# Mutating a minibinder against an MmcQ/YjbR family DNA-binding protein

The target is an MmcQ/YjbR family DNA-binding protein from Algimonas.

Target sequence: MSVNTTTSDAHVHTVAIALTSAFMTEQWMGSHVYKVGDAERFKMFAILSPGQSKLTLKTASPDIADLLIQAGVAERNAHLPRGGWVALKLDLLSPDDVSERLTASHALVAATLPKVIQKKFGLD

Starting binder sequence: MSRRRRRALYDLHMRFLAILIAFLDLDNYIHENIRDPERHRRAERFLQRQKRRAARIYENEFMPAADAGDVELAERLVRAALRLLRAVERRV

Structure prediction before any mutation:
């Protein structure tokens, strides 16, 4: 059996939109922005750069981001120097690894929504 | 529009989105680190004001500039959004 060590844009999309109260908006030039909440009150938890095999998302801490970068599977985004955000290299990560990171990013970001919104969408 | 110009505009667009996300990190910082209710409310209101201004720049100015292929204007607009973010950073 082959071992899948890369992750496709389609896998990212499928996993991200299946997360609780997650939705996607296609922004300028086809970038995919994944959001949790609803159209009126949302927060972005991931950005997919189509064709560049990069997925920007939040990790639990700057220390975790540093570990991923040291392992060579992620890059620092120069415009997101704090908060534990990284750009994952999809060509170097398995679908299971990416699914875990998407799930974690969604949970971390959802926890920052107002509590009434969290309860409304079952995010608590 | 040339391939180089499209690439430059795409890169500027990704930078603009990163700036908009960075307001999320500052909002989290305010909620976790500013315990005084009065200071919290002031910082949150200021952040939300700057975030809304950046979002309006994105929709009303950046996207039309990018559609027009105007790399110089698009870059100025990214810098304007960055200044709004930095204004929040200085207050917290």
């Amino acid at each position: 059996m082959s071992v899948n060590t890369t992750t496709s844009d389609a896998h990212v999309h499928t996993v991200a939109i299946a997360l609780t109260s997650a939705f996607m908006t296609e922004q300028w030039m086809g970038s995919h922005v994944y959001k949790v909440g609803d159209a009126e009150r949302f927060k972005m938890f991931a950005i997919l750069s189509p064709g560049q095999s990069k997925l920007t998302l939040k990790t639990a801490s700057p220390d975790i981001a540093d570990l991923l970068i040291q392992a060579g599977v992620a890059e620092r985004n120069a415009h997101l120097p704090r908060g534990g955000w990284v750009a994952l290299k999809l060509d170097l990560l398995s679908p299971d690894d990416v699914s875990e990171r998407l799930t974690a990013s969604h949970a971390l970001v959802a926890a920052t929504l107002p509590k009434v919104i969290q309860k409304k969408f079952g995010l608590d | 529009m040339s391939r180089r110009r499209r690439r430059a505009l795409y890169d500027l667009h990704m930078r603009f989105l990163a700036i908009l996300i960075a307001f999320l990190d500052l909002d989290n910082y305010i909620h976790e680190n500013i315990r005084d209710p009065e200071r919290h409310r002031r910082a949150e209101r200021f952040l939300q004001r700057q975030k809304r201004r950046a979002a309006r720049i994105y929709e009303n100015e950046f996207m039309p500039a990018a559609d027009a292929g105007d790399v110089e204007l698009a870059e100025r607009l990214v810098r304007a959004a960055l200044r709004l973010l930095r204004a929040v950073e200085r207050r917290v």

All structures and binding outcomes here are computed predictions, not measurements.

## Trial 1

What do Arg6Gln and Leu17Asp do in the binder's first helix? The starting design has no dependable placement on the target, so neither original residue has known contacts.

The calculation disfavors the pair, and the start remains the working design. The variant cannot be placed reliably either, leaving no contacts to explain the result.

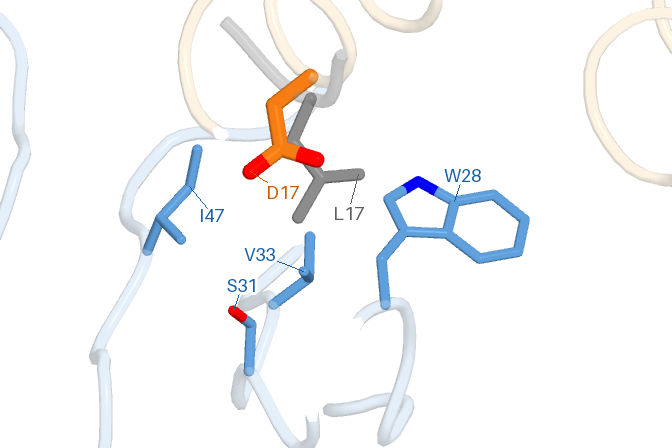
Leu17Asp is shown with target Trp28, Ser31, Val33 and Ile47, with the old side chain gray, the new one orange and target residues blue. The close-ups each come from a single predicted structure, whose polar contacts are dashed; a bond that most other predictions lack is treated as absent in the text.

## Trial 2

How do His13Arg and Leu17Phe fare? Both lie in the first helix, with no established partners.

Together they are inferior by the score and are dropped. The binding position stays uncertain, so no interaction accounts for the decline.

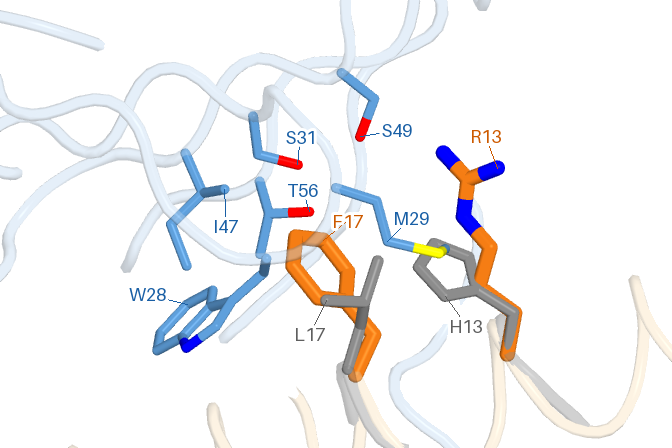
Leu17Phe and His13Arg appear with target Trp28, Met29, Ser31 and Ile47, the old binder overlaid on the new pose.

## Trial 3

What follows from Leu9Asp in the first helix and Glu89Ile in the third? Neither original residue has a known contact.

The pair is expected to reduce affinity, so the start is retained. Again, there is no trustworthy arrangement from which to read a cause.

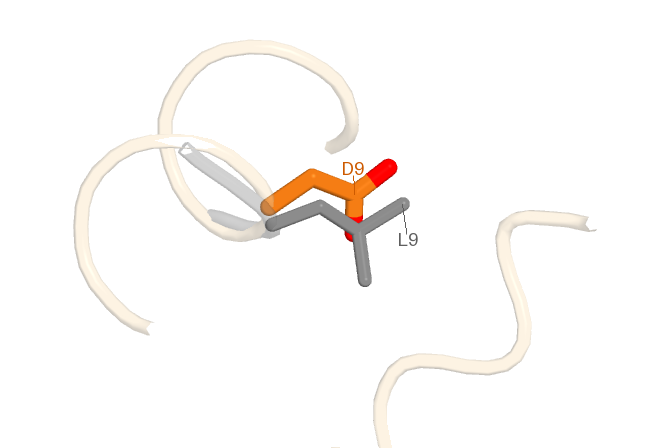
Leu9Asp is shown with the old binder overlaid on the new pose and no target residue near enough to draw.

## Trial 4

What happens with Leu24Gln and Asp27Glu? These first-helix residues also have no established partners.

The calculation strongly favors the pair, which becomes the working design and now sits in a well-defined position. Gln24 rests against target Lys43 and Met44 and hydrogen-bonds to the Met44 backbone, while Glu27 only grazes Lys43. An amide can make a bond that leucine cannot, which may help fix the helix in place, but neither mutation is tested alone.

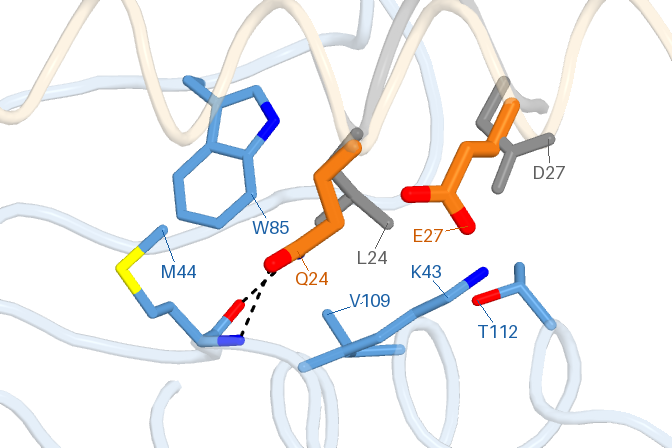
Leu24Gln and Asp27Glu are shown with target Lys43, Met44, Trp85, Val109 and Thr112.

## Trial 5

How does the first helix respond to Ala18Glu and Ile21Glu? Ala18 touches target Leu80, and Ile21 nestles among target Met44, Ile47, Leu80 and Trp85.

The variant is far inferior by the score and is discarded. It no longer has a defined position on the target. Burying charges against this hydrophobic patch is probably costly, though the share of each mutation is unknown.

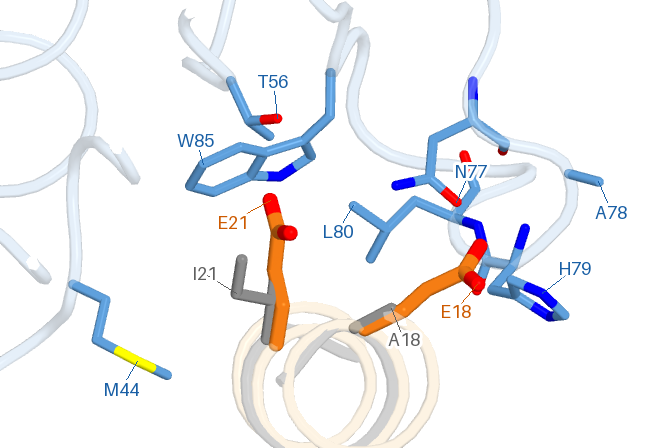
Ile21Glu and Ala18Glu are overlaid on the earlier design's pose, beside target Met44, His79, Leu80 and Trp85.

## Trial 6

What does Asp25Phe do? In the first helix, Asp25 forms a salt bridge with target Lys58 and a hydrogen bond with target Trp85.

This mutation is expected to reduce affinity sharply and is not kept. Phe25 leans on target Pro81 but makes neither polar interaction. The new nonpolar contact apparently cannot replace a carboxylate paired with the lysine and tryptophan.

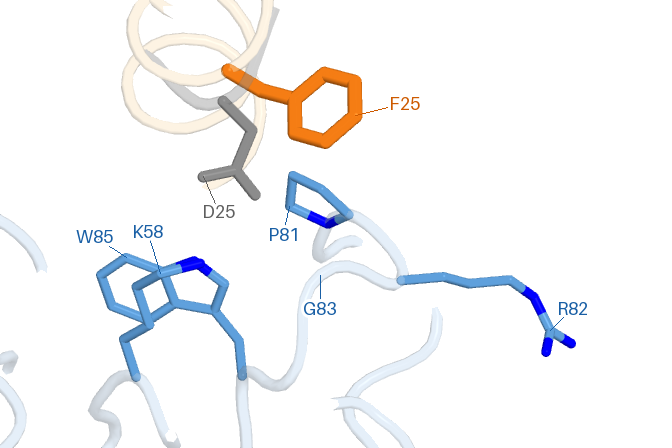
Asp25Phe is shown with target Lys58, Pro81, Arg82 and Trp85.

## Trial 7

What is the effect of Gln24Arg with Asn28Gln? Gln24 lies against target Lys43 and Met44, bonding to the latter's backbone. One helical turn along, Asn28 hydrogen-bonds to target Lys43 and Thr112 and rests on the threonine.

The pair is heavily disfavored by the calculation and set aside. The binder loses its reliable placement. Arginine may be repelled by Lys43, and glutamine may be too long for the bonds asparagine makes, but the two effects cannot be separated.

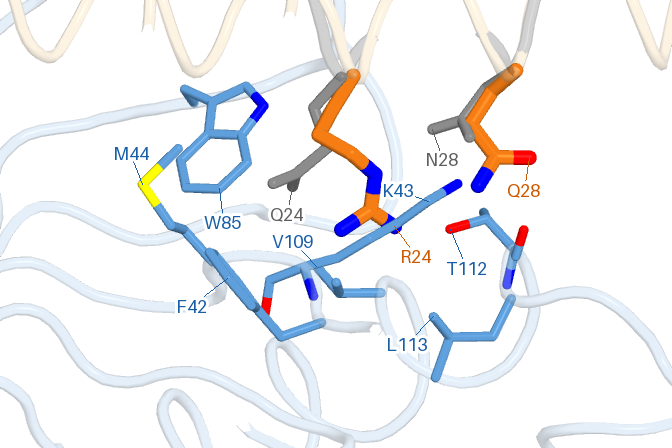
Gln24Arg and Asn28Gln are overlaid on the earlier design's pose, beside target Lys43, Met44 and Thr112.

## Trial 8

How do Gln24Trp and Asn28Tyr compare? They put aromatic rings in place of the amides that bond to the target's Met44 backbone, Lys43 and Thr112.

By the score they are much inferior, and the working design stands. Trp24 contacts target Phe42, Lys43 and Met44, and Tyr28 contacts Thr112, but the amides' hydrogen bonds vanish. Binder Ile21 also loses target Ile47, and binder Asp25 loses its bond to Trp85. The bulky pair seems to unsettle neighboring contacts as well as its own.

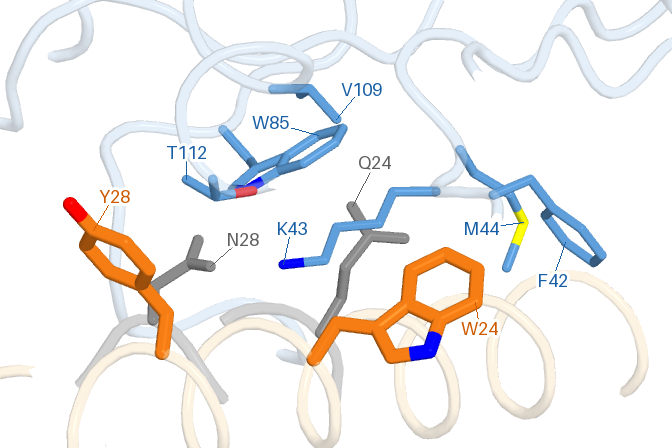
Gln24Trp and Asn28Tyr are shown with target Phe42, Lys43, Met44 and Thr112.

## Trial 9

What comes of Asp25Glu? It lengthens the acidic side chain that pairs with target Lys58 and hydrogen-bonds to target Trp85.

The mutation is expected to enhance affinity and joins the working design. Glu25 preserves both interactions and also lies against target Arg82 and Trp85. The extra methylene probably adds contact surface while keeping the charge that phenylalanine lacks.

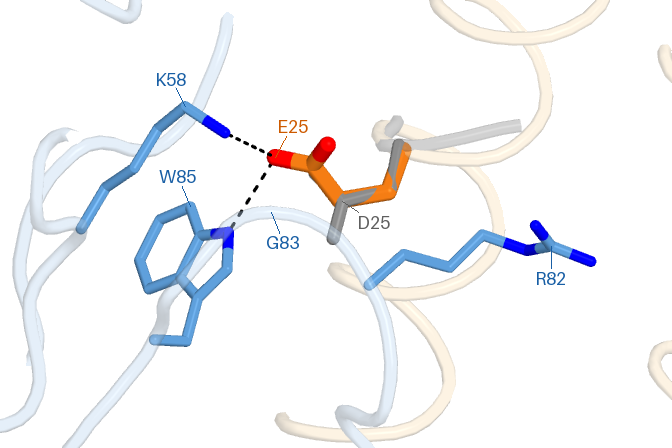
Asp25Glu is shown with target Lys58, Arg82 and Trp85.

## Trial 10

What does Tyr29Phe change? It removes the hydroxyl from a first-helix residue that only brushes target Arg82.

The calculation is essentially indifferent, and tyrosine stays. Phe29 has no consistent contact with the target, suggesting that the original touch contributes little.

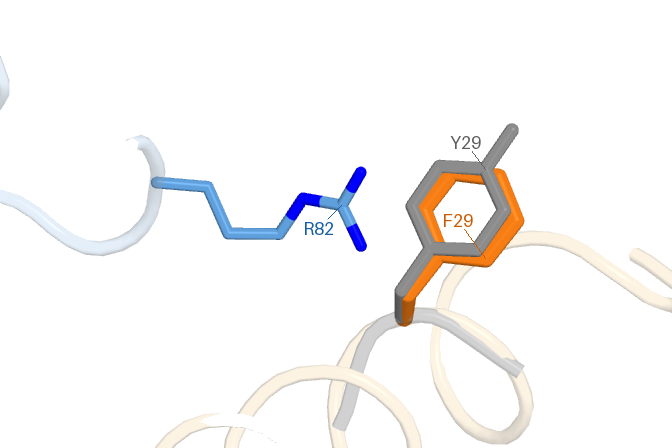
Tyr29Phe is shown with target Arg82.

## Trial 11

How does Asp67Tyr fare in the second helix? Asp67 hydrogen-bonds to target Trp28.

Predicted affinity is about the same, so aspartate is retained. Tyr67 rests against Trp28 instead of bonding to it. The two interactions may be of similar value, or this position may matter little.

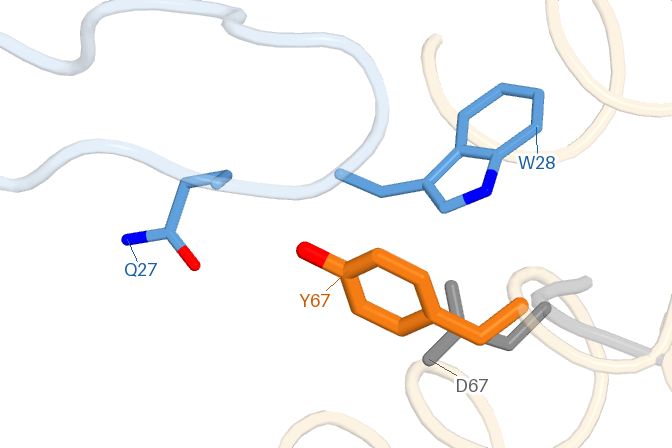
Asp67Tyr is shown with target Gln27 and Trp28.

## Trial 12

What results from Ile21Thr and Glu25Met? Ile21 sits among target Met44, Ile47, Leu80 and Trp85. Glu25 pairs with target Lys58, bonds to Trp85 and touches Arg82.

A large reduction in affinity is expected, and neither mutation is kept. The variant has no dependable placement. Threonine offers less hydrophobic surface and methionine cannot form a salt bridge, so either or both could be responsible.

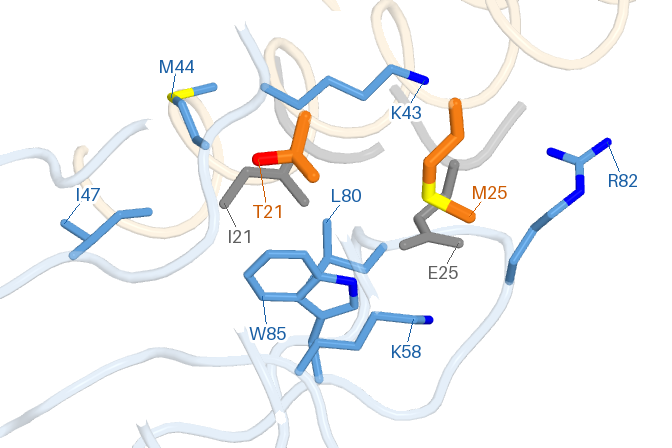
Ile21Thr and Glu25Met are shown with target Met44, Ile47, Lys58, Leu80 and Trp85.

## Trial 13

What about Gln24Met with Glu25Arg? Gln24 bonds to the target's Met44 backbone, and Glu25 to target Lys58 and Trp85.

This combination is far inferior by the score and goes no further. Its position on the target is uncertain. Methionine lacks the amide, and arginine would bring positive charge toward Lys58, both plausible causes.

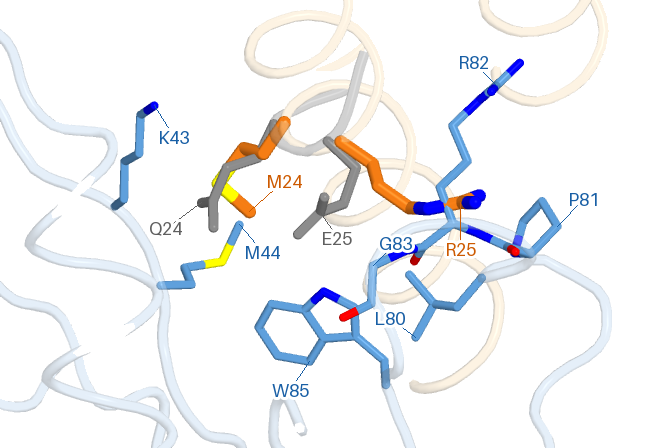
Gln24Met and Glu25Arg are overlaid on the earlier design's pose, beside target Lys43, Met44, Arg82 and Trp85.

## Trial 14

What does Ala18Gly do? It removes a methyl group that touches target Leu80.

The calculation favors it, and it enters the working design. Gly18 only skims target His79, Leu80 and Pro81. Binder Ile21, Ala22 and Glu25 all gain contact with Pro81, while Ile21 leaves Leu80 and Glu25 leaves Arg82. Glycine usually destabilizes a helix, but here the freed space may let the helix settle differently against the target's loop.

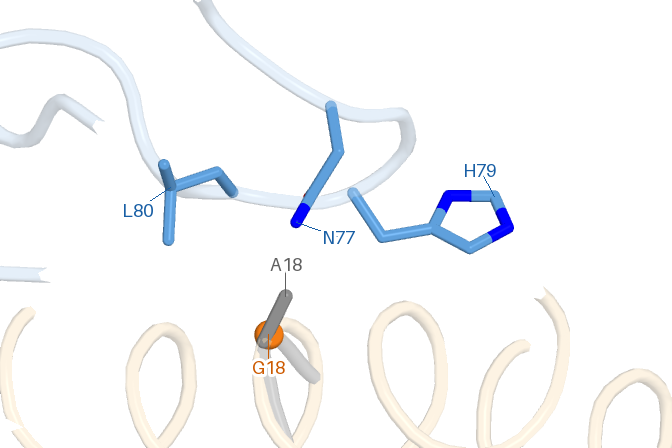
Ala18Gly is shown with target Asn77, His79 and Leu80.

## Trial 15

What is the effect of Arg15Ala? In the first helix, Arg15 lies along target Ala78 and His79 and hydrogen-bonds to the histidine.

The score hardly moves, and arginine stays. Ala15 makes only glancing contact with those residues. The lost bond seems to be worth little, perhaps because water competes for it.

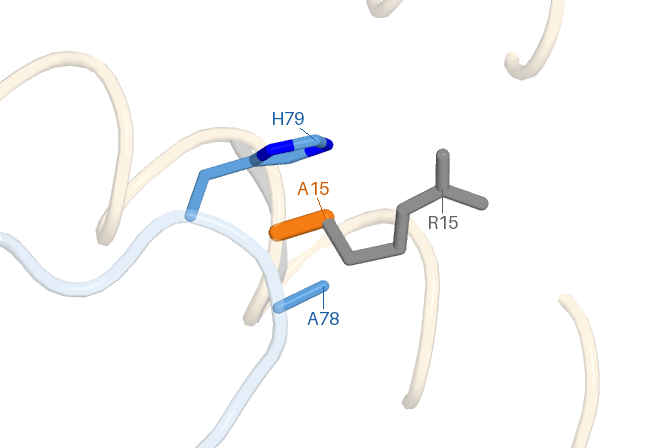
Arg15Ala is shown with target Ala78 and His79.

## Trial 16

What happens when Arg15Ala is combined with Tyr58Asp? Arg15 contacts target Ala78 and His79, while binder Tyr58, in the second helix, hydrogen-bonds to target Gln27.

The pair is disfavored by the calculation and is not adopted. Ala15 again grazes its neighbors, and Asp58 scarcely reaches Gln27. New contacts from binder His13 to target Ser31 and binder Met63 to Gln27 do not appear to compensate. Since Arg15Ala alone changes little, losing the tyrosine is the likelier cause, at least in this combination.

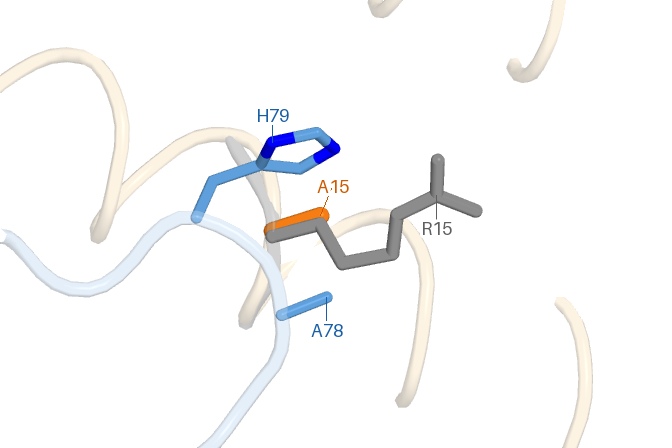
Arg15Ala is shown with target Ala78 and His79.

## The resulting design

The best design is the one from trial 14, carrying Ala18Gly, Leu24Gln, Asp25Glu and Asp27Glu. It is far superior to the start by the score, and its interface is predicted with confidence.

Final binder sequence: MSRRRRRALYDLHMRFLGILIAFQELENYIHENIRDPERHRRAERFLQRQKRRAARIYENEFMPAADAGDVELAERLVRAALRLLRAVERRV

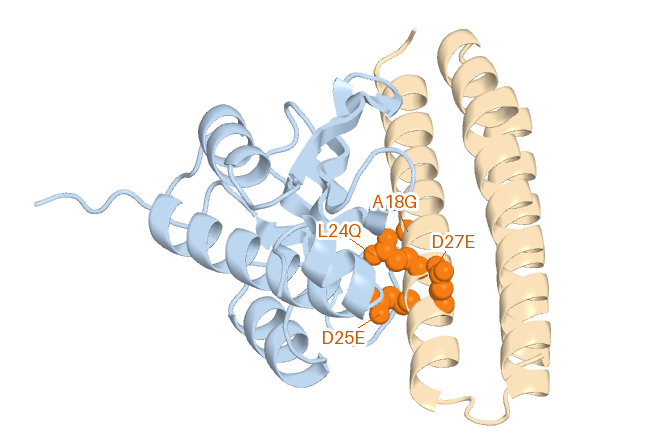
The whole final complex is shown with the target pale blue, the binder pale orange and side chains that differ from the start as orange spheres.

## What this target wants

The predictions favor a first helix that combines hydrophobic contact with well-placed polar groups. The clearest preference is for an acid at binder position 25, ideally glutamate, facing target Lys58 and Trp85. At position 18, glycine is preferred to alanine beside the target's His79 to Pro81 loop.

Paired mutations give less direct support for isoleucine at binder position 21, against target Met44, Pro81 and Trp85, and for amides at 24 and 28: glutamine for the Met44 backbone and asparagine for Lys43 and Thr112. Binder Tyr58 seems worth keeping for target Gln27. Binder Leu17 rests on target Ile47, and Leu9, His13, Met63 and Ala66 gather around target Trp28, though none is tested alone. Positions 15, 29 and 67 each tolerate the single substitution tried.

The calculations argue against removing the acid at 25, and against the tested combinations that put charge at 18 and 21, make 21 smaller and polar, or replace the amides at 24 and 28 with larger side chains.